The target was a CBS domain-containing protein from Chloroflexota.

Target sequence: MKKRHLTEVQDWMRENPVTITPDATLAEAQELMTEHEVRRLPVVENGELVGIITYSDILRQIPPLREEEEADHATVLLSQRTVGEVMTYSPITINPSATIQEAAERMLEYQVSGLPVVRNNKVVGIITESDIFRLVVESWAEE

Starting minibinder: SLEEEIKELKDLLRALKHLFKRNKDYSKEVREYKKDAIKDLLDAMKEAKEEFGSSETIEEAIEILEEIIEILQ

All structures and binding outcomes described here were computed, and none was measured.

The L41I variant was predicted to bind more tightly than the starting design. On the binder's second helix, L41 had rested against target W140. Isoleucine kept that contact and added target V136, while binder M45 also settled onto W140. Moving the side chain's branch closer to the backbone probably gave a snugger fit to this hydrophobic patch. The variant became the incumbent.

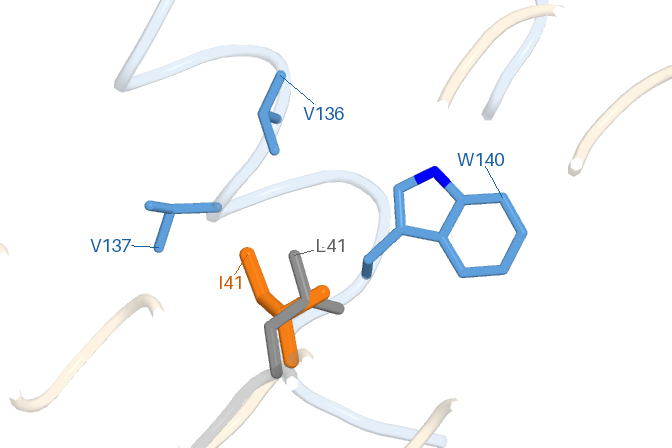
L41I beside target V136, V137 and W140, with the old side chain in gray, the new one in orange and target residues in blue. In every panel, a dashed line is a polar contact in that particular model; only those that persist from model to model count as bonds in the text.

Predicted binding after K49E was about the same, so the incumbent stayed. Neither lysine nor glutamate at this second-helix position made a lasting contact with the target, which may be why reversing the charge mattered so little. Binder A37 lost its contact with target V137 at no evident cost.

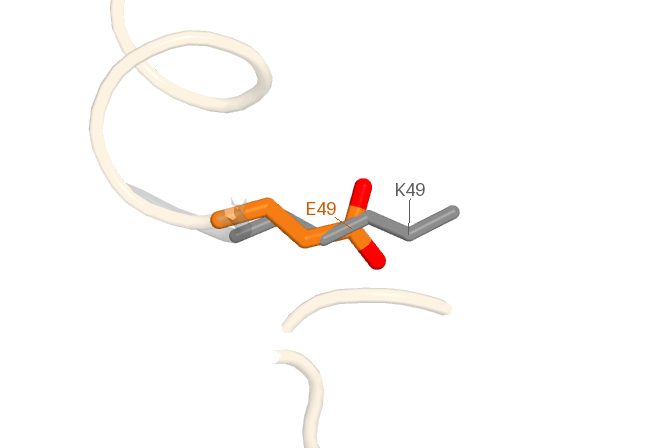
K49E, with no target residue near enough to be drawn.

With R22V, the computed affinity trailed the incumbent's. From the end of the binder's first helix, R22 had hydrogen-bonded to the backbone of target M107 and V112 and lain against L108 and Q111. Valine, short and without a side-chain donor, held none of these contacts, which likely explained the decline.

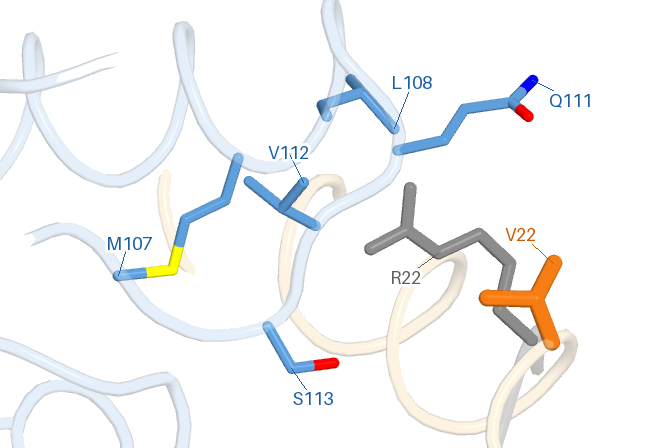
R22V beside target M107, L108, Q111 and V112.

Together, K34F and A44Y rendered the binder less potent in the predictions. Both lay on its second helix. F34 met target F133 as the lysine had, Y44 leaned on target W140, which alanine had only grazed, and binder R22 gained a salt bridge to target E129. These added contacts did not explain the setback, and neither mutation could be blamed individually.

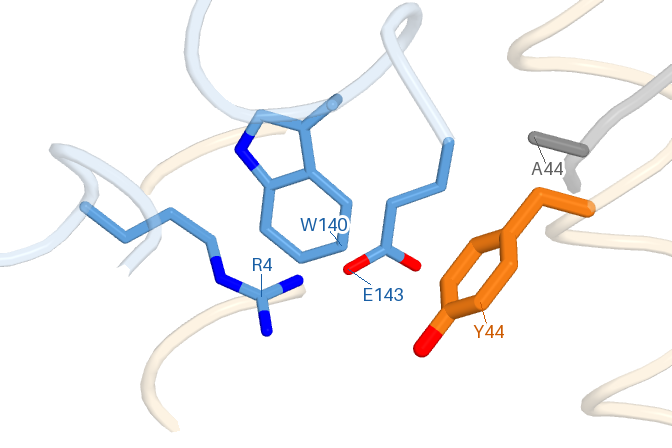
A44Y beside target R4, W140 and E143.

The L16M mutation hurt predicted binding badly. On the first helix, binder L16 had nestled among target I132, F133 and V136. Methionine kept I132 and F133 but let go of V136, and binder L9 and A37 lost target V136 and V137, respectively. Since methionine is also hydrophobic, the patch seemed to need leucine's particular branched shape.

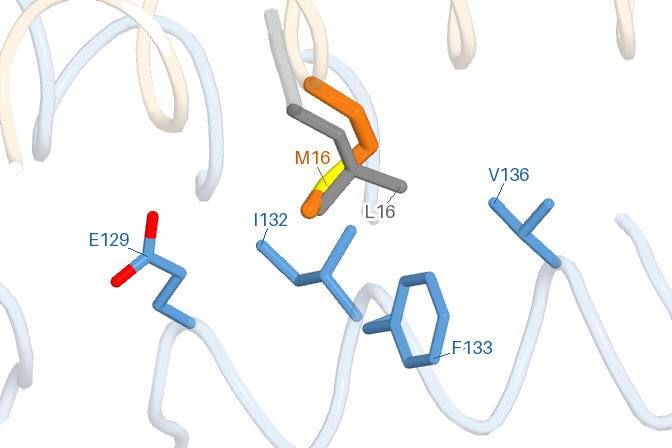
L16M beside target I132, F133 and V136.

The variant carrying L19H and K34R was predicted to bind far less tightly than the incumbent. Binder L19, on the first helix, had contacted target M107, L108 and E129, and binder K34 had lain on target F133. The new complex could not be placed reliably, so there were no contacts to compare. A polar histidine may have suited the largely hydrophobic site poorly, but its effect could not be separated from the arginine's.

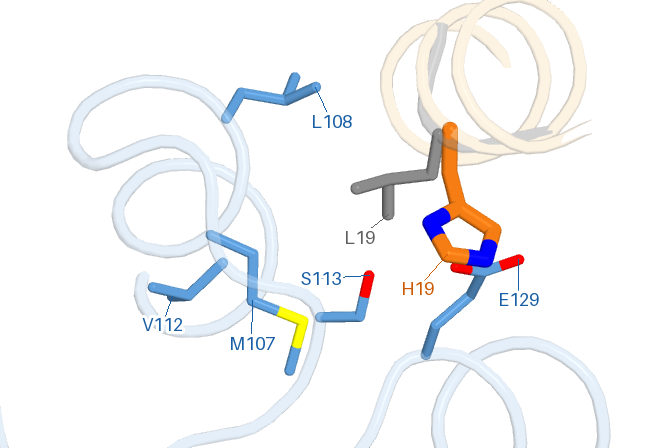
L19H laid onto the earlier design's pose, beside target M107, L108 and E129.

Modelled binding after E5A was far weaker. Near the start of the first helix, binder E5 had formed a salt bridge with target R4 and a hydrogen bond with target H5, while resting against R4 and W140. Alanine merely brushed W140, and binder A37 parted from target V137. The glutamate appeared to be a polar anchor at the edge of the hydrophobic surface, a role a methyl group could not fill.

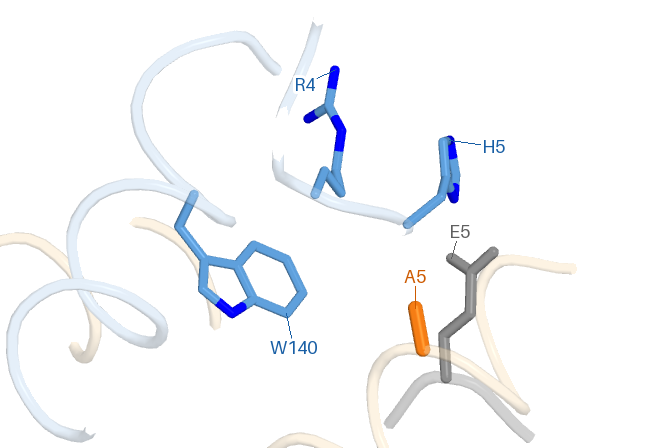
E5A beside target R4, H5 and W140.

The affinity predicted for R22S fell short of the incumbent's. Serine made no persistent contact, giving up the arginine's hydrogen bonds to the backbone of target M107 and V112 and its packing against L108 and Q111. Taken with the valine result, this suggested that polarity alone was insufficient and that the side chain also needed reach.

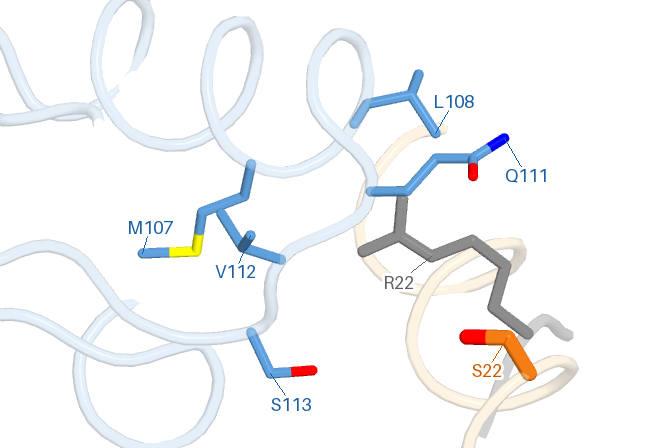
R22S beside target M107, L108, Q111 and V112.

Pairing A15I with K34F made for a less potent binder in the model. Binder A15, on the first helix, had only skimmed target A104 and L108, whereas isoleucine pressed against both and against E105. Binder F34 stayed on target F133 and binder R22 again bridged to target E129, but binder L16 lost F133. The extra bulk may have shifted the existing packing, although which mutation was responsible remained open.

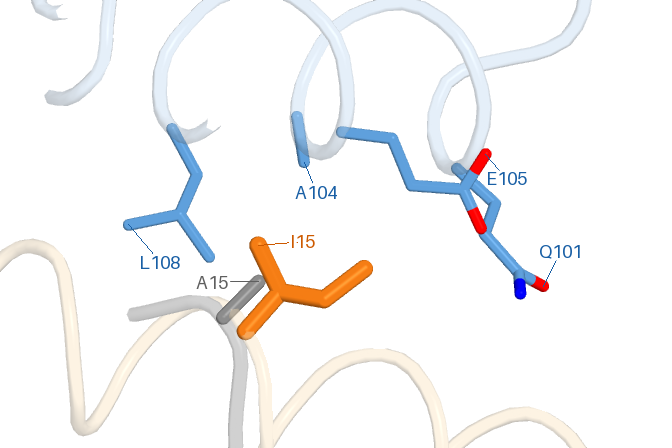
A15I beside target A104, E105 and L108.

L16W was very damaging to predicted binding. Where leucine had fitted against target I132, F133 and V136, the tryptophan variant yielded no trustworthy bound arrangement. The indole was plausibly too large. As methionine had also fared badly, this position appeared to select for shape as well as hydrophobicity.

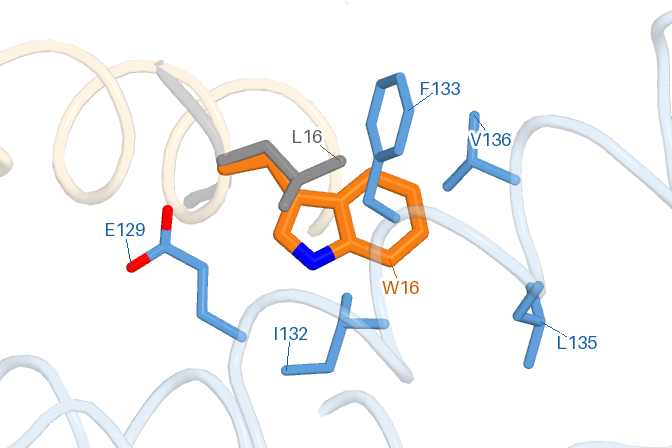
L16W laid onto the earlier design's pose, beside target I132, F133 and V136.

The variant with L12V and R22W was expected to bind much less tightly than the incumbent. On the first helix, binder L12 had reached target I100, Q101 and V136, but the shorter valine only grazed I132 and V136. Binder W22 lay against target Q111 and V112 without the arginine's backbone hydrogen bonds. New contacts elsewhere, including a hydrogen bond from binder N23 to target S113 and a salt bridge from binder K34 to target E129, apparently did not compensate. Either mutation could have driven the loss.

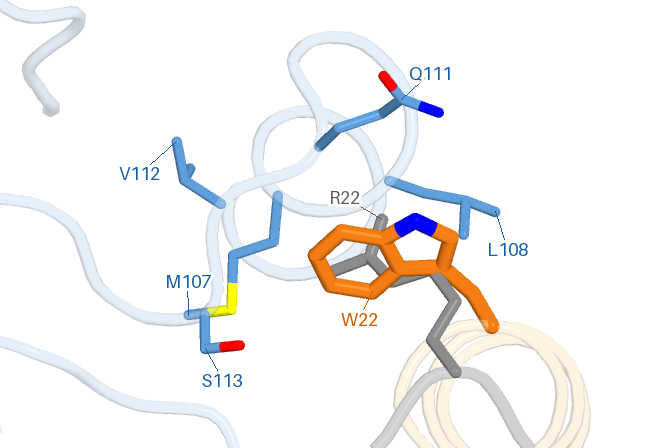
R22W beside target M107, L108, Q111 and V112.

After E5Y and L19M, computed binding was far weaker. Binder Y5 exchanged the glutamate's links to target R4 and H5 for a hydrogen bond to target S139, while staying on W140. Binder M19 kept the leucine's partners, target M107, L108 and E129, and added A104. Given the E5A result, the missing salt bridge was the likelier cause, though this pair alone could not establish that.

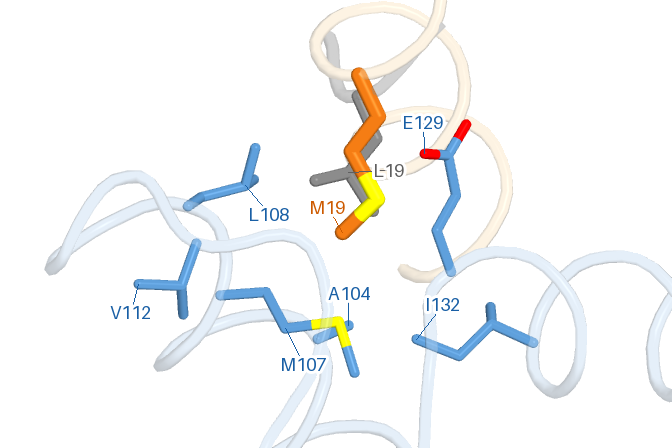
L19M beside target A104, M107, L108 and E129.

With N23P and K34F, the predicted affinity lagged far behind the incumbent's. Binder N23, in the loop after the first helix, had been only marginally in touch with target E129, and binder K34 had rested on target F133. No dependable model of the complex emerged. Proline restricts the backbone and lacks an amide hydrogen, so it may have distorted the turn beside binder R22. However, K34F had appeared only in losing variants and could not be cleared.

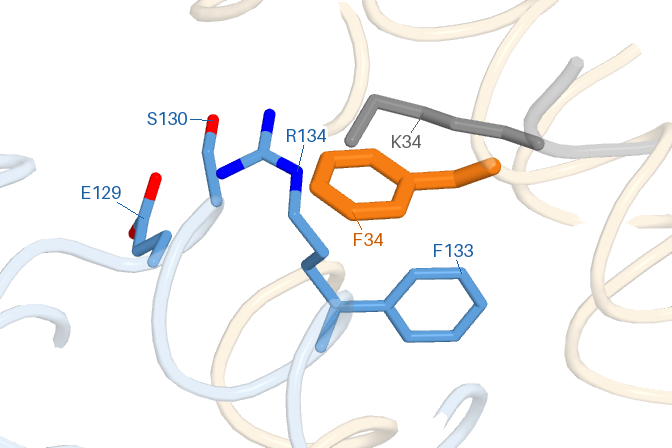
K34F beside target E129, S130, F133 and R134.

L12M and R22N together left the binder far less potent in the predictions. Binder M12 kept target V136 but abandoned I100 and Q101 for H5 and L135, and binder E8 gained a hydrogen bond to target H5. Binder N22 scarcely reached target L108 and made none of the arginine's backbone hydrogen bonds. Asparagine was probably too short, although the redirected packing at position 12 may also have contributed.

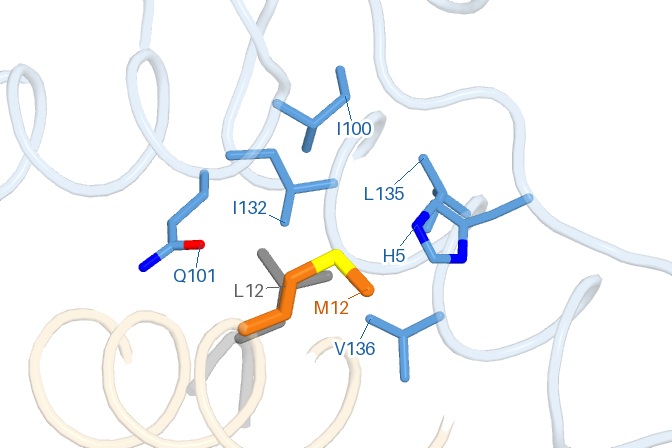
L12M beside target H5, I100, Q101, L135 and V136.

On its own, E5Y hurt modelled binding severely. This time the tyrosine lay against target M1, and the glutamate's contacts with target R4, H5 and W140 were gone. Binder L12 also slipped off target V136. A small side chain and a large one had now both failed at position 5, pointing to the carboxylate as the feature that mattered. E5Y was therefore enough to account for the earlier loss alongside L19M.

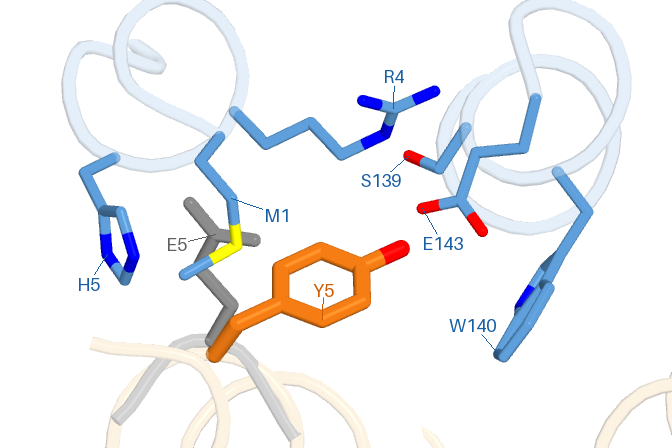
E5Y beside target M1, R4, H5 and W140.

The variant combining E5V and I41V was predicted to bind far less tightly than the incumbent. Binder V5 lost the polar links to target R4 and H5 and only brushed target L6. Binder V41, a carbon shorter than isoleucine, kept target W140 but lost V136. Packing shifted elsewhere too, with binder L13 gaining target V136 as binder L12 lost it, and binder L16 leaving target I132. Removing the glutamate could have sufficed, so the cost of I41V remained uncertain.

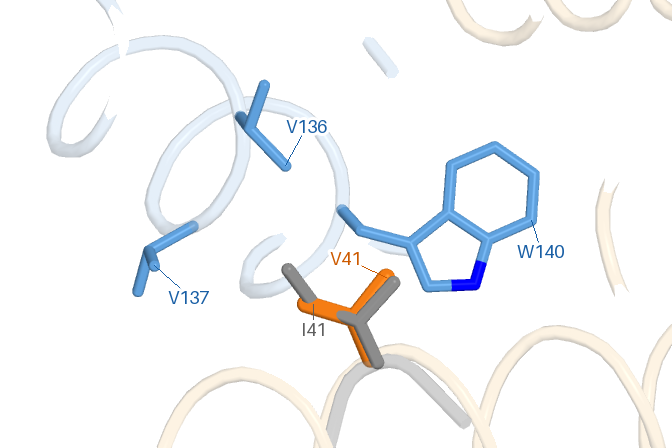
I41V beside target V136, V137 and W140.

Predicted binding after H18K and L19M was stronger. On the first helix, binder K18 lay against target L108, as the histidine had. Binder M19 retained target M107, L108 and E129 and extended to A104 and I132, suggesting that its longer, flexible chain filled the site more fully. Binder L2 also gained target W140, and binder R22 formed a salt bridge with target E129, though that bridge had appeared in losing variants too. Neither mutation was tested alone, so the credit belonged to the pair, and both joined L41I in the new incumbent.

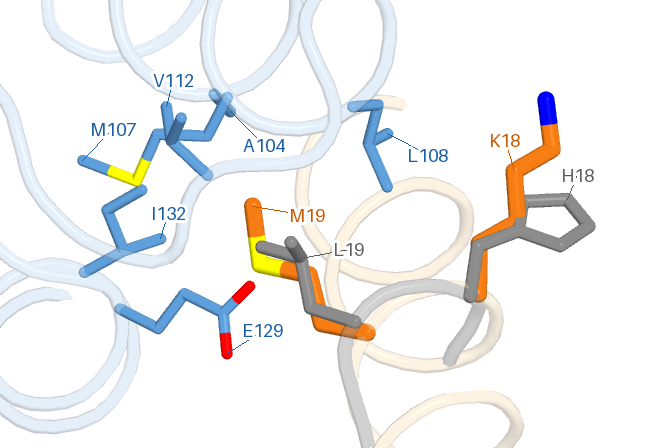
L19M and H18K beside target A104, M107, L108, E129 and I132.

With L13V, the computed affinity fell far below that of the new incumbent. Both leucine and valine at this first-helix position made only glancing contact with target V136, so the local contacts offered no explanation. Further away, binder L2 and I6 came off target W140, and binder E5 lost its packing against target R4. Valine favors helices less than leucine does, and it may have altered how the start of this helix sat. The mutation was not kept.

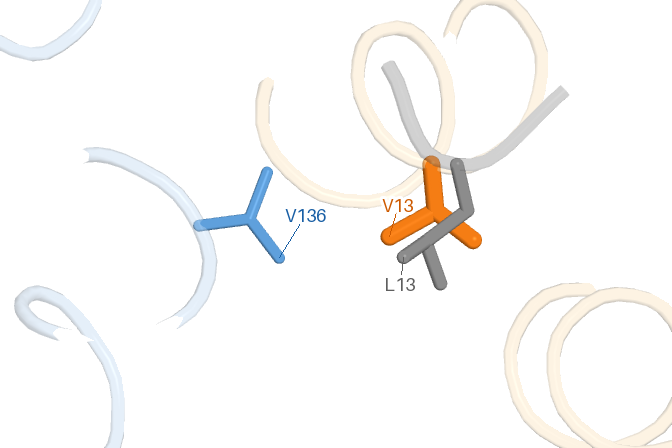
L13V beside target V136.

The best design overall carried L41I, H18K and L19M, and was predicted to bind far better than the starting design.

Final sequence: SLEEEIKELKDLLRALKKMFKRNKDYSKEVREYKKDAIKDILDAMKEAKEEFGSSETIEEAIEILEEIIEILQ

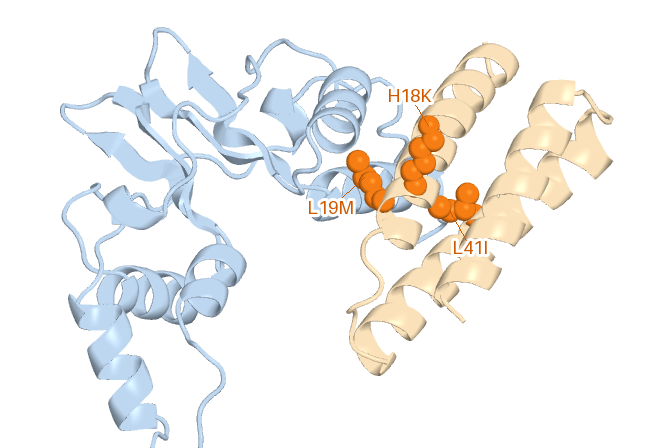
The whole final complex, with the target in pale blue, the binder in pale orange and the side chains changed by H18K, L19M and L41I as orange spheres.

The predictions favored a binder that laid closely fitted hydrophobic side chains along target I132, F133, V136 and W140. On the binder's first helix, that meant leucine at 16, where neither methionine nor tryptophan would do, supported by L12 and the unvaried L2, I6, L9 and F20. On its second helix, isoleucine was preferred to leucine at 41, with K34, A37, I38 and M45 completing the face. Around target A104, M107 and L108, the favored combination was methionine at binder position 19 with lysine at 18.

The predictions also favored a polar anchor at each end of that face: glutamate at binder position 5 to pair with target R4, and arginine at 22 to reach the backbone of target M107 and V112. They argued against replacing either anchor, against valine at the seemingly peripheral binder position 13 and, on the evidence of paired mutations only, against replacing binder L12, putting histidine at 19 or proline at 23, or adding bulk at 15, 34 and 44.